Biochemist: The target is the Stage 0 sporulation protein A homolog from Lachnospiraceae.

Target sequence: MNLLIADDENLELKVLEKTIKKYFINELNIFMASNGKTASKISEESDINIALLDIEMPGMNGIALAKLLREKNPECIIIFVSAYDRFDYAIEAMHIKAFDYLLKPWNEEKLCSLISEAIASIKNVEESSNENLQGSQKAVIKKYIKENYKRDISAGDVAGILGYSDVYFSKIFKQLFDDTFINYLTNVRIEKAKVLLKDVSFNIKEVGASVGYTDSNYFTKVFKRAVGMSPSEYSGNL

Starting minibinder sequence: DDEDDEDLDEEDAEELREEYEEELEKLKSLFERHGLGFIYRFLQRFIERGRFKGARRLFREMRKLYQ

Predicted structure:
Amino acid sequence: MNLLIADDENLELKVLEKTIKKYFINELNIFMASNGKTASKISEESDINIALLDIEMPGMNGIALAKLLREKNPECIIIFVSAYDRFDYAIEAMHIKAFDYLLKPWNEEKLCSLISEAIASIKNVEESSNENLQGSQKAVIKKYIKENYKRDISAGDVAGILGYSDVYFSKIFKQLFDDTFINYLTNVRIEKAKVLLKDVSFNIKEVGASVGYTDSNYFTKVFKRAVGMSPSEYSGNL
Amino acid sequence: DDEDDEDLDEEDAEELREEYEEELEKLKSLFERHGLGFIYRFLQRFIERGRFKGARRLFREMRKLYQ
Repeated sequence: MNLLIADDENLELKVLEKTIKKYFINELNIFMASNGKTASKISEESDINIALLDIEMPGMNGIALAKLLREKNPECIIIFVSAYDRFDYAIEAMHIKAFDYLLKPWNEEKLCSLISEAIASIKNVEESSNENLQGSQKAVIKKYIKENYKRDISAGDVAGILGYSDVYFSKIFKQLFDDTFINYLTNVRIEKAKVLLKDVSFNIKEVGASVGYTDSNYFTKVFKRAVGMSPSEYSGNL
Repeated sequence: DDEDDEDLDEEDAEELREEYEEELEKLKSLFERHGLGFIYRFLQRFIERGRFKGARRLFREMRKLYQ
């Protein structure tokens, strides 16, 4: 895995290299460039996976270099390291979809944490070839519902876990599950109820309460609508 | 540039700061969801330093991309 450091200050290059080697010598091949021309040449000779770019370099600046690296490797992780906290740099970093923007002077622990995250991101993509972001969201939602269906939970509770608004969550849920939250929750509860009805030690009221329905008459209506017969009829046909 | 000192009285600056801090907090989860933690930190610093023109423009650009 190849990491490029580009900064026109030789002292900064040496400090970054030394810091990164201390923790990542077995995972990273480190390349250094003091200008954009040298960085461009390195990128032609080696595939660059992670780039730490100073924005303000004479000649080709770090924004322009980031675009050149992305033409060569569209998956190149771009991290800007800059002394300048400027709005136009923030916008360019956002448009490039930079992984992060570090303000100088940087902290060793923060730099190493960020490099570790970048390495992990690359390894996860290489190991997971499918649309795992949506799969991860679906898995988180499924797990929460599986663990909490007995309780009075709402779409808002799950949205809060994911940091989504209620409106956005409803759209995402429909996209991921081809269903509404309420109907999905109902189906989970009814399938668990079917299992409990096989056990003769539970009466209908106890089964309904165990899967999240405090009103047994309501449970009976929901069960009959979903299964085609009442819980009592279902239990009798076992 | 527009990111230089703004010439606001203290009362107006504090009112804007409170408005933008509230907006930033509402969008925190959006920033985390889309990997925009560094934009959140830019906005936080701009607001704290009274760079409200820069903060407003950055909010606008973010909304163009994710709204």

Structural biologist: All the structures and outcomes here are computed from a model, so they are plausible predictions that no measurement has confirmed.

Biochemist: What does E3V+I39N+R51A+L65N do to the binder?

Structural biologist: It comes out behind in the prediction, with no reliable placement on the target. Binder I39 in helix 3 and L65 in helix 4 originally lie against target M94, and polar asparagine probably suits that greasy side chain poorly. R51A also removes a side chain that hydrogen-bonds to the target's D85 backbone, so the blame can't be assigned. The starting design remains the parent.

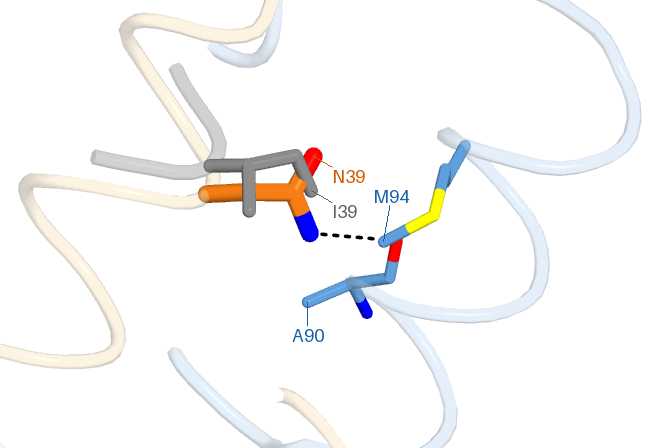
I39N beside target A90 and M94, with the old side chain gray, the new one orange and target residues blue. These views use one predicted model apiece and draw its polar contacts as dashes; some don't hold up in repeat predictions, and the text doesn't count them.

Biochemist: How about L30I+F38V+I39N+R41E?

Structural biologist: That is predicted to destabilize the complex greatly, and is dropped. In the parent's helix 3, F38 rests against target A93, A98, D100 and Y101, while binder R41 forms a salt bridge with target D100. The new arrangement is uncertain, but valine would cover less surface, glutamate would face a like charge, and I39N again makes a hydrophobic contact polar.

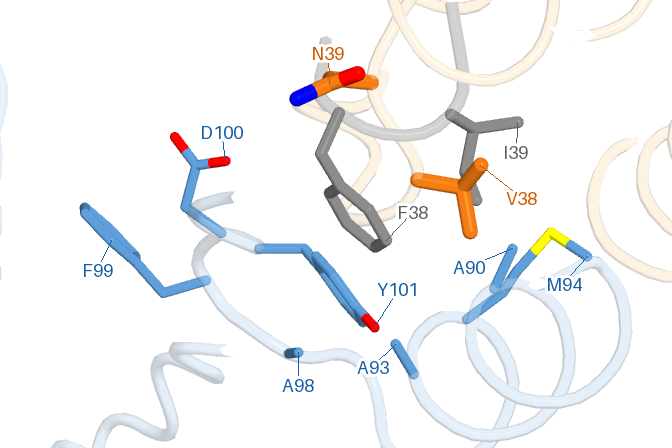
F38V+I39N overlaid on the parent's pose, near target A93, M94, D100 and Y101.

Biochemist: And F42Y+G54M+L65S?

Structural biologist: This candidate falls far behind in the prediction and finds no dependable pose. The parent's F42, in helix 3, nestles among target D85, A90 and Y101, where an added hydroxyl may not fit. Methionine could crowd target F87, which binder G54 only grazes, and serine gives up leucine's hydrophobic cover of target M94 and H95.

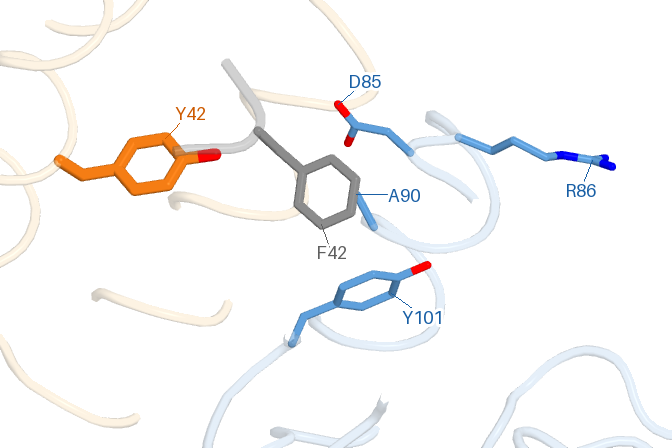
F42Y superimposed on the parent's pose, with target D85, R86, A90 and Y101.

Biochemist: What happens with E3D alone?

Structural biologist: It comes out about level, so the parent stays. Binder E3, in helix 1, has no lasting contact with the target. The shorter aspartate does lie against target F87, but a carboxylate presumably gains little from a nonpolar ring.

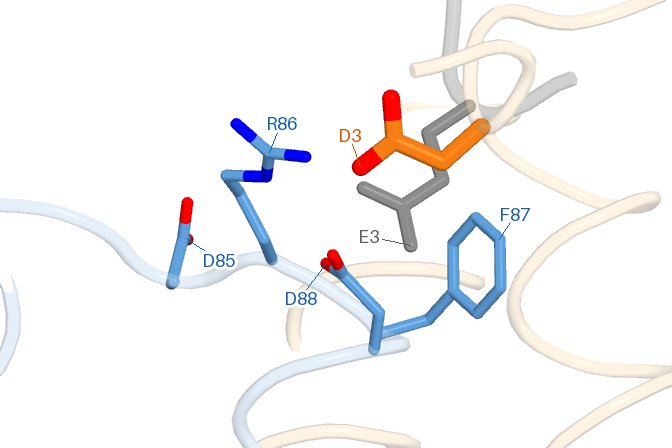
E3D with target D85, R86, F87 and D88.

Biochemist: What about E3Q+S29R+R49A?

Structural biologist: The predicted stability is essentially unchanged, and the candidate isn't kept. Binder positions 3 and 29 make no consistent target contact before or after. Alanine removes the salt bridge from binder R49 to target D85, which suggests that this pairing is dispensable, perhaps because binder R45 also pairs with that aspartate.

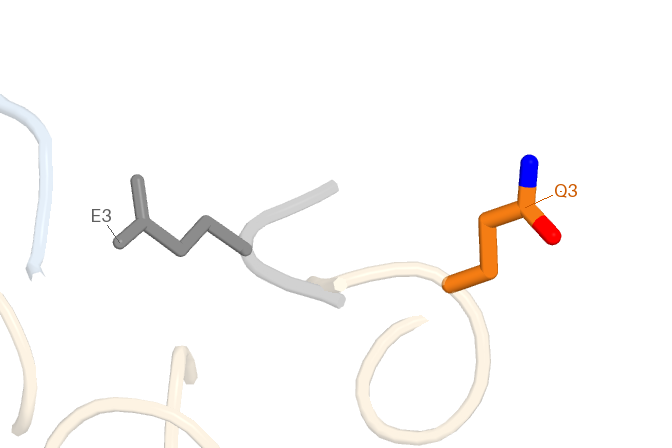
E3Q with the old binder laid onto the new pose and no target residue near enough to draw.

Biochemist: How does L36K+F38R+I39W fare?

Structural biologist: It is predicted to destabilize the complex severely, leaving the binder's position unresolved. The parent's L36 brushes target M94, and its F38 and I39 cover the nonpolar patch around target A90, A93 and M94. Burying lysine or arginine there would probably be costly, and tryptophan may be too bulky for isoleucine's place.

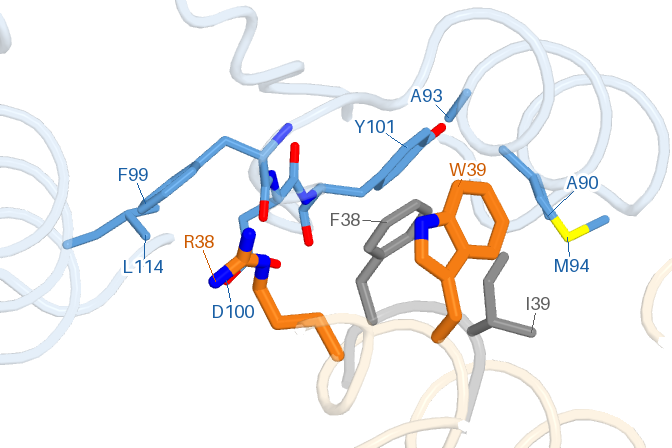
F38R+I39W laid onto the parent's pose, near target A90, A93, M94 and Y101.

Biochemist: And F42Y by itself?

Structural biologist: It comes out behind in the prediction, and here the substitution is isolated. The binder ring that sits among target D85, A90 and Y101 gains only a hydroxyl, yet the model no longer settles on a pose. I infer that the site lacks either room or a good hydrogen-bond partner for that group.

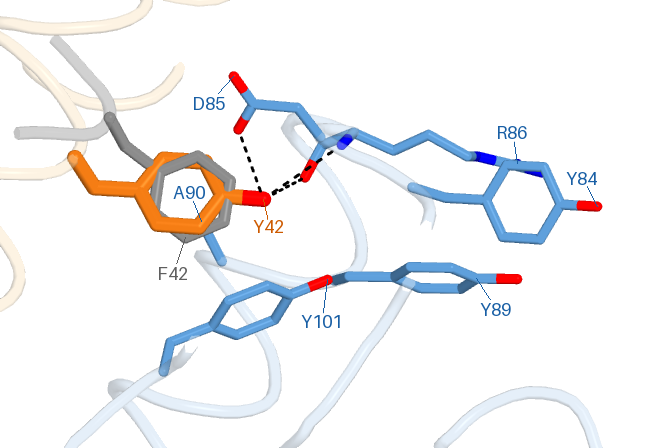
F42Y among target residues including D85, A90 and Y101.

Biochemist: What does E3Y+F42L+E61D give?

Structural biologist: A large predicted destabilization, with no trustworthy arrangement. Leucine keeps binder position 42 hydrophobic but loses the broad ring next to target Y101. In helix 4, binder E61 leans on target I91, which the shorter aspartate might not reach. The parent's E3 has no regular partner, so the tyrosine's part is unclear.

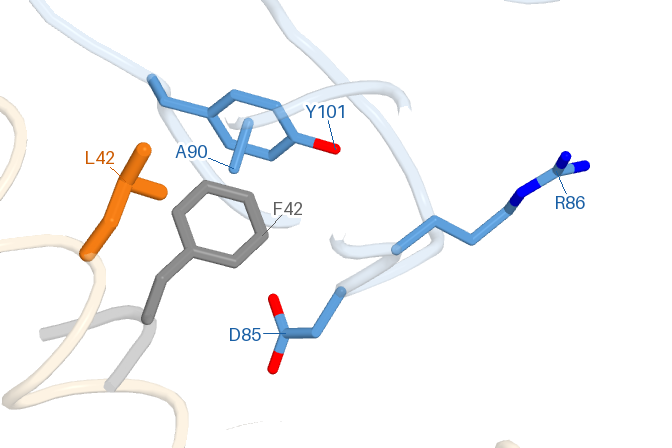
F42L beside target D85, R86, A90 and Y101.

Biochemist: Where does F38I+R57S+E61R land?

Structural biologist: Far behind the parent in the prediction, and without a clear pose. Branched isoleucine probably can't reproduce the fit of binder F38 against target A93 and Y101. Serine removes the long side chain that binder R57 lays on target F87, while E61R reverses a charge beside target I91. Any of these could contribute.

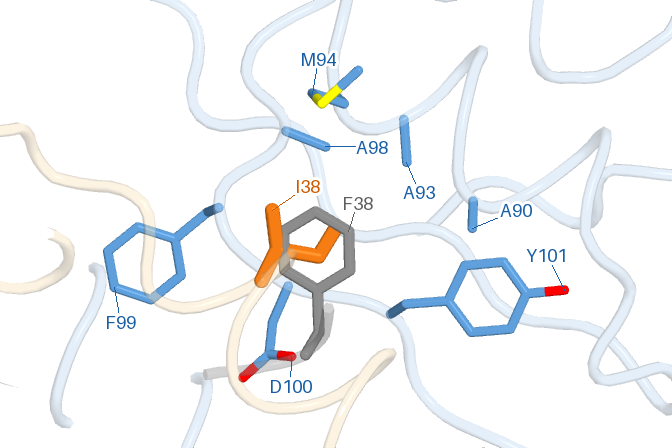
F38I with target residues including A93, A98, D100 and Y101.

Biochemist: What about F42Y+R45V+R57M?

Structural biologist: The set is predicted to destabilize the complex strongly, and its geometry is uncertain. The parent's R45, in helix 3, both rests on target D85 and pairs with its charge, and valine can't form that bridge. R57M alters the binder side chain against target F87. The setback exceeds that of F42Y alone, suggesting an added cost from one or both.

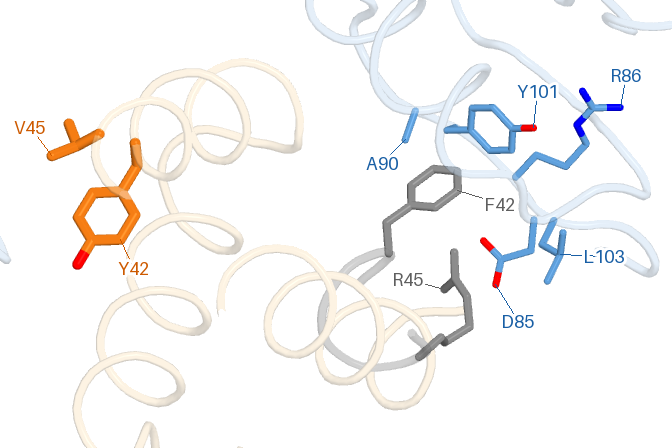
F42Y+R45V overlaid on the parent's pose, near target D85, A90, Y101 and L103.

Biochemist: And E3Q+F42L+R45K?

Structural biologist: This one comes out behind in the prediction, with no reliable placement. Lysine retains the positive charge that binder R45 offers target D85, though with different hydrogen-bond geometry, and leucine again removes the ring beside target Y101. Both are likelier causes than E3Q, which also appears in a level candidate.

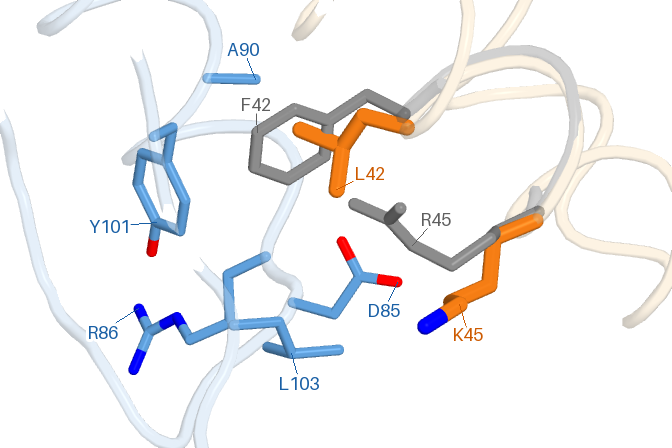
F42L+R45K superimposed on the parent's pose, with target D85, A90, Y101 and L103.

Biochemist: What does G54A do?

Structural biologist: It is predicted to stabilize the complex, and this candidate becomes the parent. Binder position 54, in helix 4, only skims target F87 as either glycine or alanine, so its contacts don't explain the gain. Alanine favors helices and may steady this one while staying small enough to fit, as the earlier methionine may not.

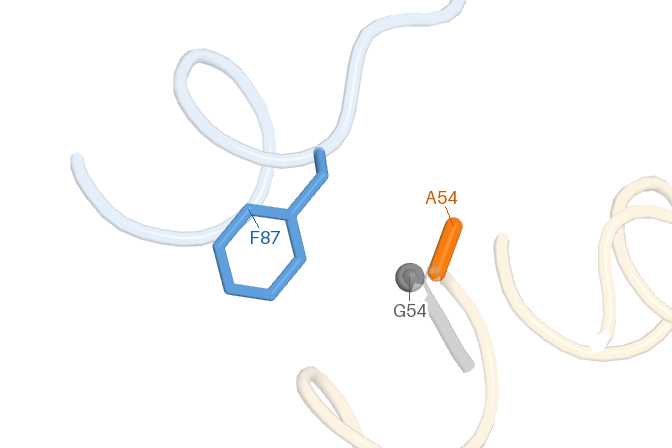
G54A next to target F87.

Biochemist: On that parent, how does R45D+R57F+L65R do?

Structural biologist: It trails far behind in the prediction and loses any well-defined pose. In this parent, R45 lies against target L103 as well as bridging to target D85, which aspartate would probably repel. L65R brings a charge to the binder's contact with target M94 and H95. Whatever a ring at binder position 57 might offer target F87, it doesn't rescue the set.

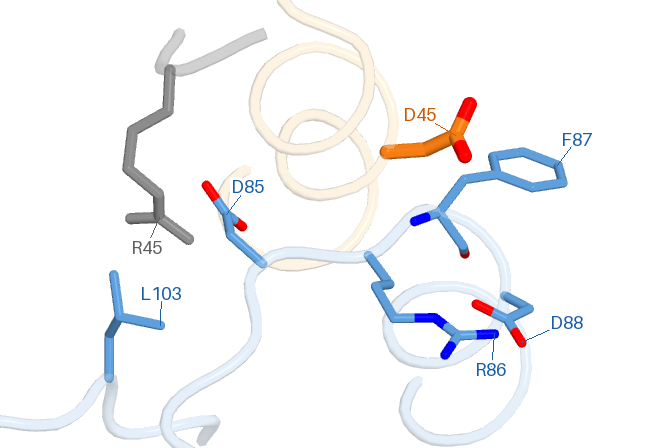
R45D laid onto the parent's pose, near target D85, F87, D88 and L103.

Biochemist: How about D2E+F31M+G35R+R51L?

Structural biologist: That comes out ahead in the prediction, and all four substitutions carry forward. Binder G35, in the loop before helix 3, has no persistent target contact, whereas arginine lies along target F99 and hydrogen-bonds to its backbone. This plausibly outweighs losing the bond from binder R51 to the target's D85 backbone, though G35R isn't tested alone. Binder positions 2 and 31 stay out of steady contact.

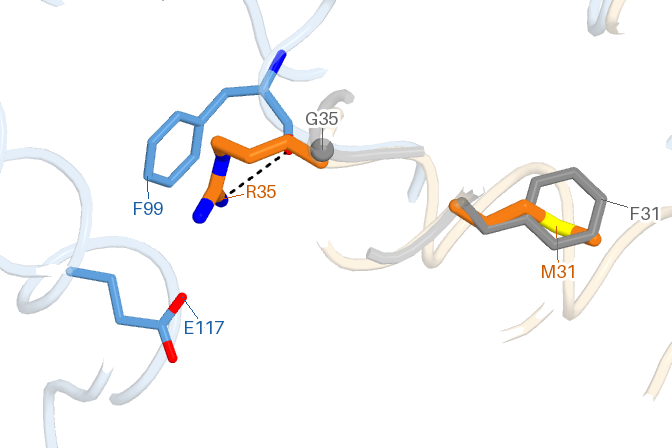
G35R+F31M with target F99 and E117.

Biochemist: And E18K+L43S+K53R?

Structural biologist: Together they are predicted to stabilize the complex, giving a new parent. These positions, in binder helices 2, 3 and 4, don't consistently touch the target before or after. Elsewhere, binder E61 gains contact with target M94, while binder L36, F38 and I39 lose contact with target M94, A98 and A90, respectively. The helices may settle differently, but the contacts offer no clear explanation.

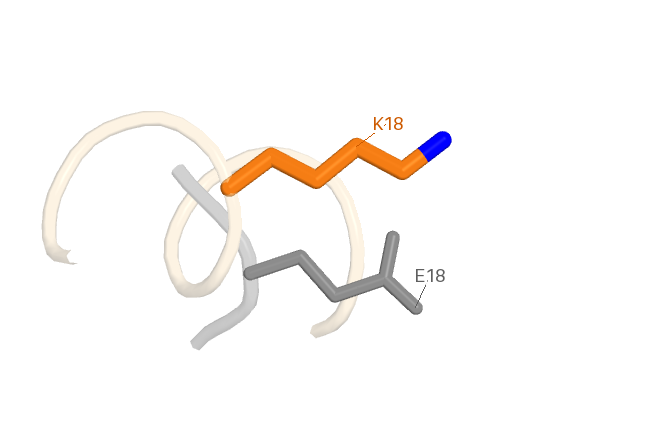
E18K, with no target residue close enough to be shown.

Biochemist: What happens with F42L+R45L+A54V+L58F?

Structural biologist: It comes out far behind in the prediction, with no convincing placement. The parent's L58 rests on target F87 and its A54 just reaches the same ring, so enlarging both may crowd it. The binder also loses its aromatic ring at position 42 and the charge that its R45 presents to target D85.

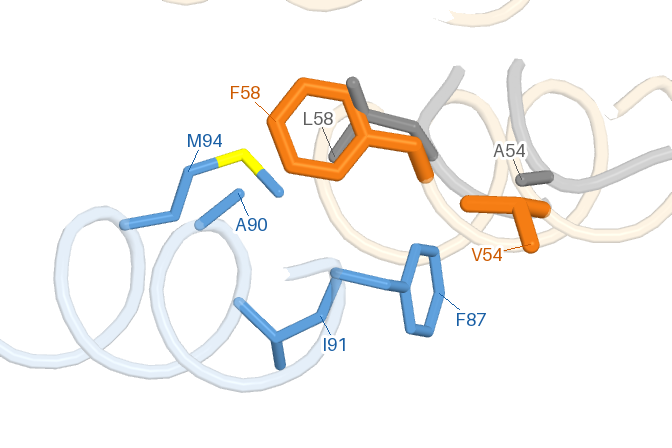
L58F+A54V overlaid on the parent's pose, near target F87, A90, I91 and M94.

Biochemist: Which design is best overall?

Structural biologist: The one carrying D2E+E18K+F31M+G35R+L43S+R51L+K53R+G54A. It comes out far ahead of the start in the prediction, with a confidently modelled interface.

Its sequence: DEEDDEDLDEEDAEELRKEYEEELEKLKSLMERHRLGFIYRFSQRFIERGLFRAARRLFREMRKLYQ

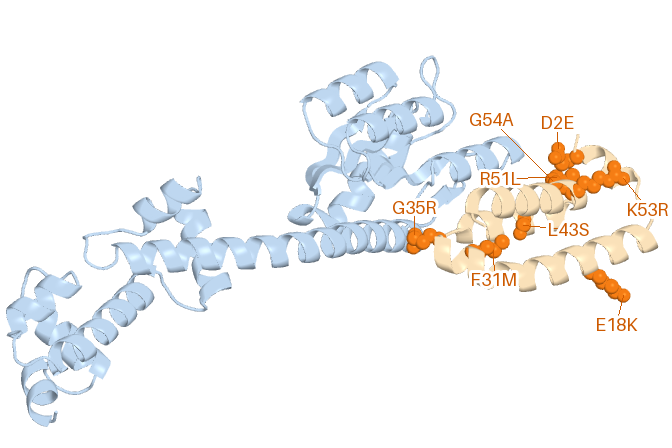
The whole final complex, with the target pale blue, the binder pale orange and side chains that differ from the start as orange spheres.

Biochemist: So what does this target want from a binder?

Structural biologist: The predictions favor a hydrophobic center, with phenylalanines at binder positions 38 and 42 against target Y101 and the nearby alanines. Binder I39, M62 and L65 gather around target M94, joined by binder E61 and by Y66, which hydrogen-bonds to that methionine's backbone. Binder F46, R57 and L58 cover target F87, with a small alanine favored nearby at binder position 54.

Around that center they favor arginines: binder R41 pairs with target D100, binder R45 with target D85, and binder R35 with target E117 while also bonding to the target's F99 backbone. The contacts of binder R49 and R51 look expendable.

They argue against tyrosine at binder position 42. Less directly, since these changes come in groups, they also disfavor losing either central ring, putting polar or charged residues at binder positions 39 and 65, crowding target F87, and placing acids opposite target D85 or D100.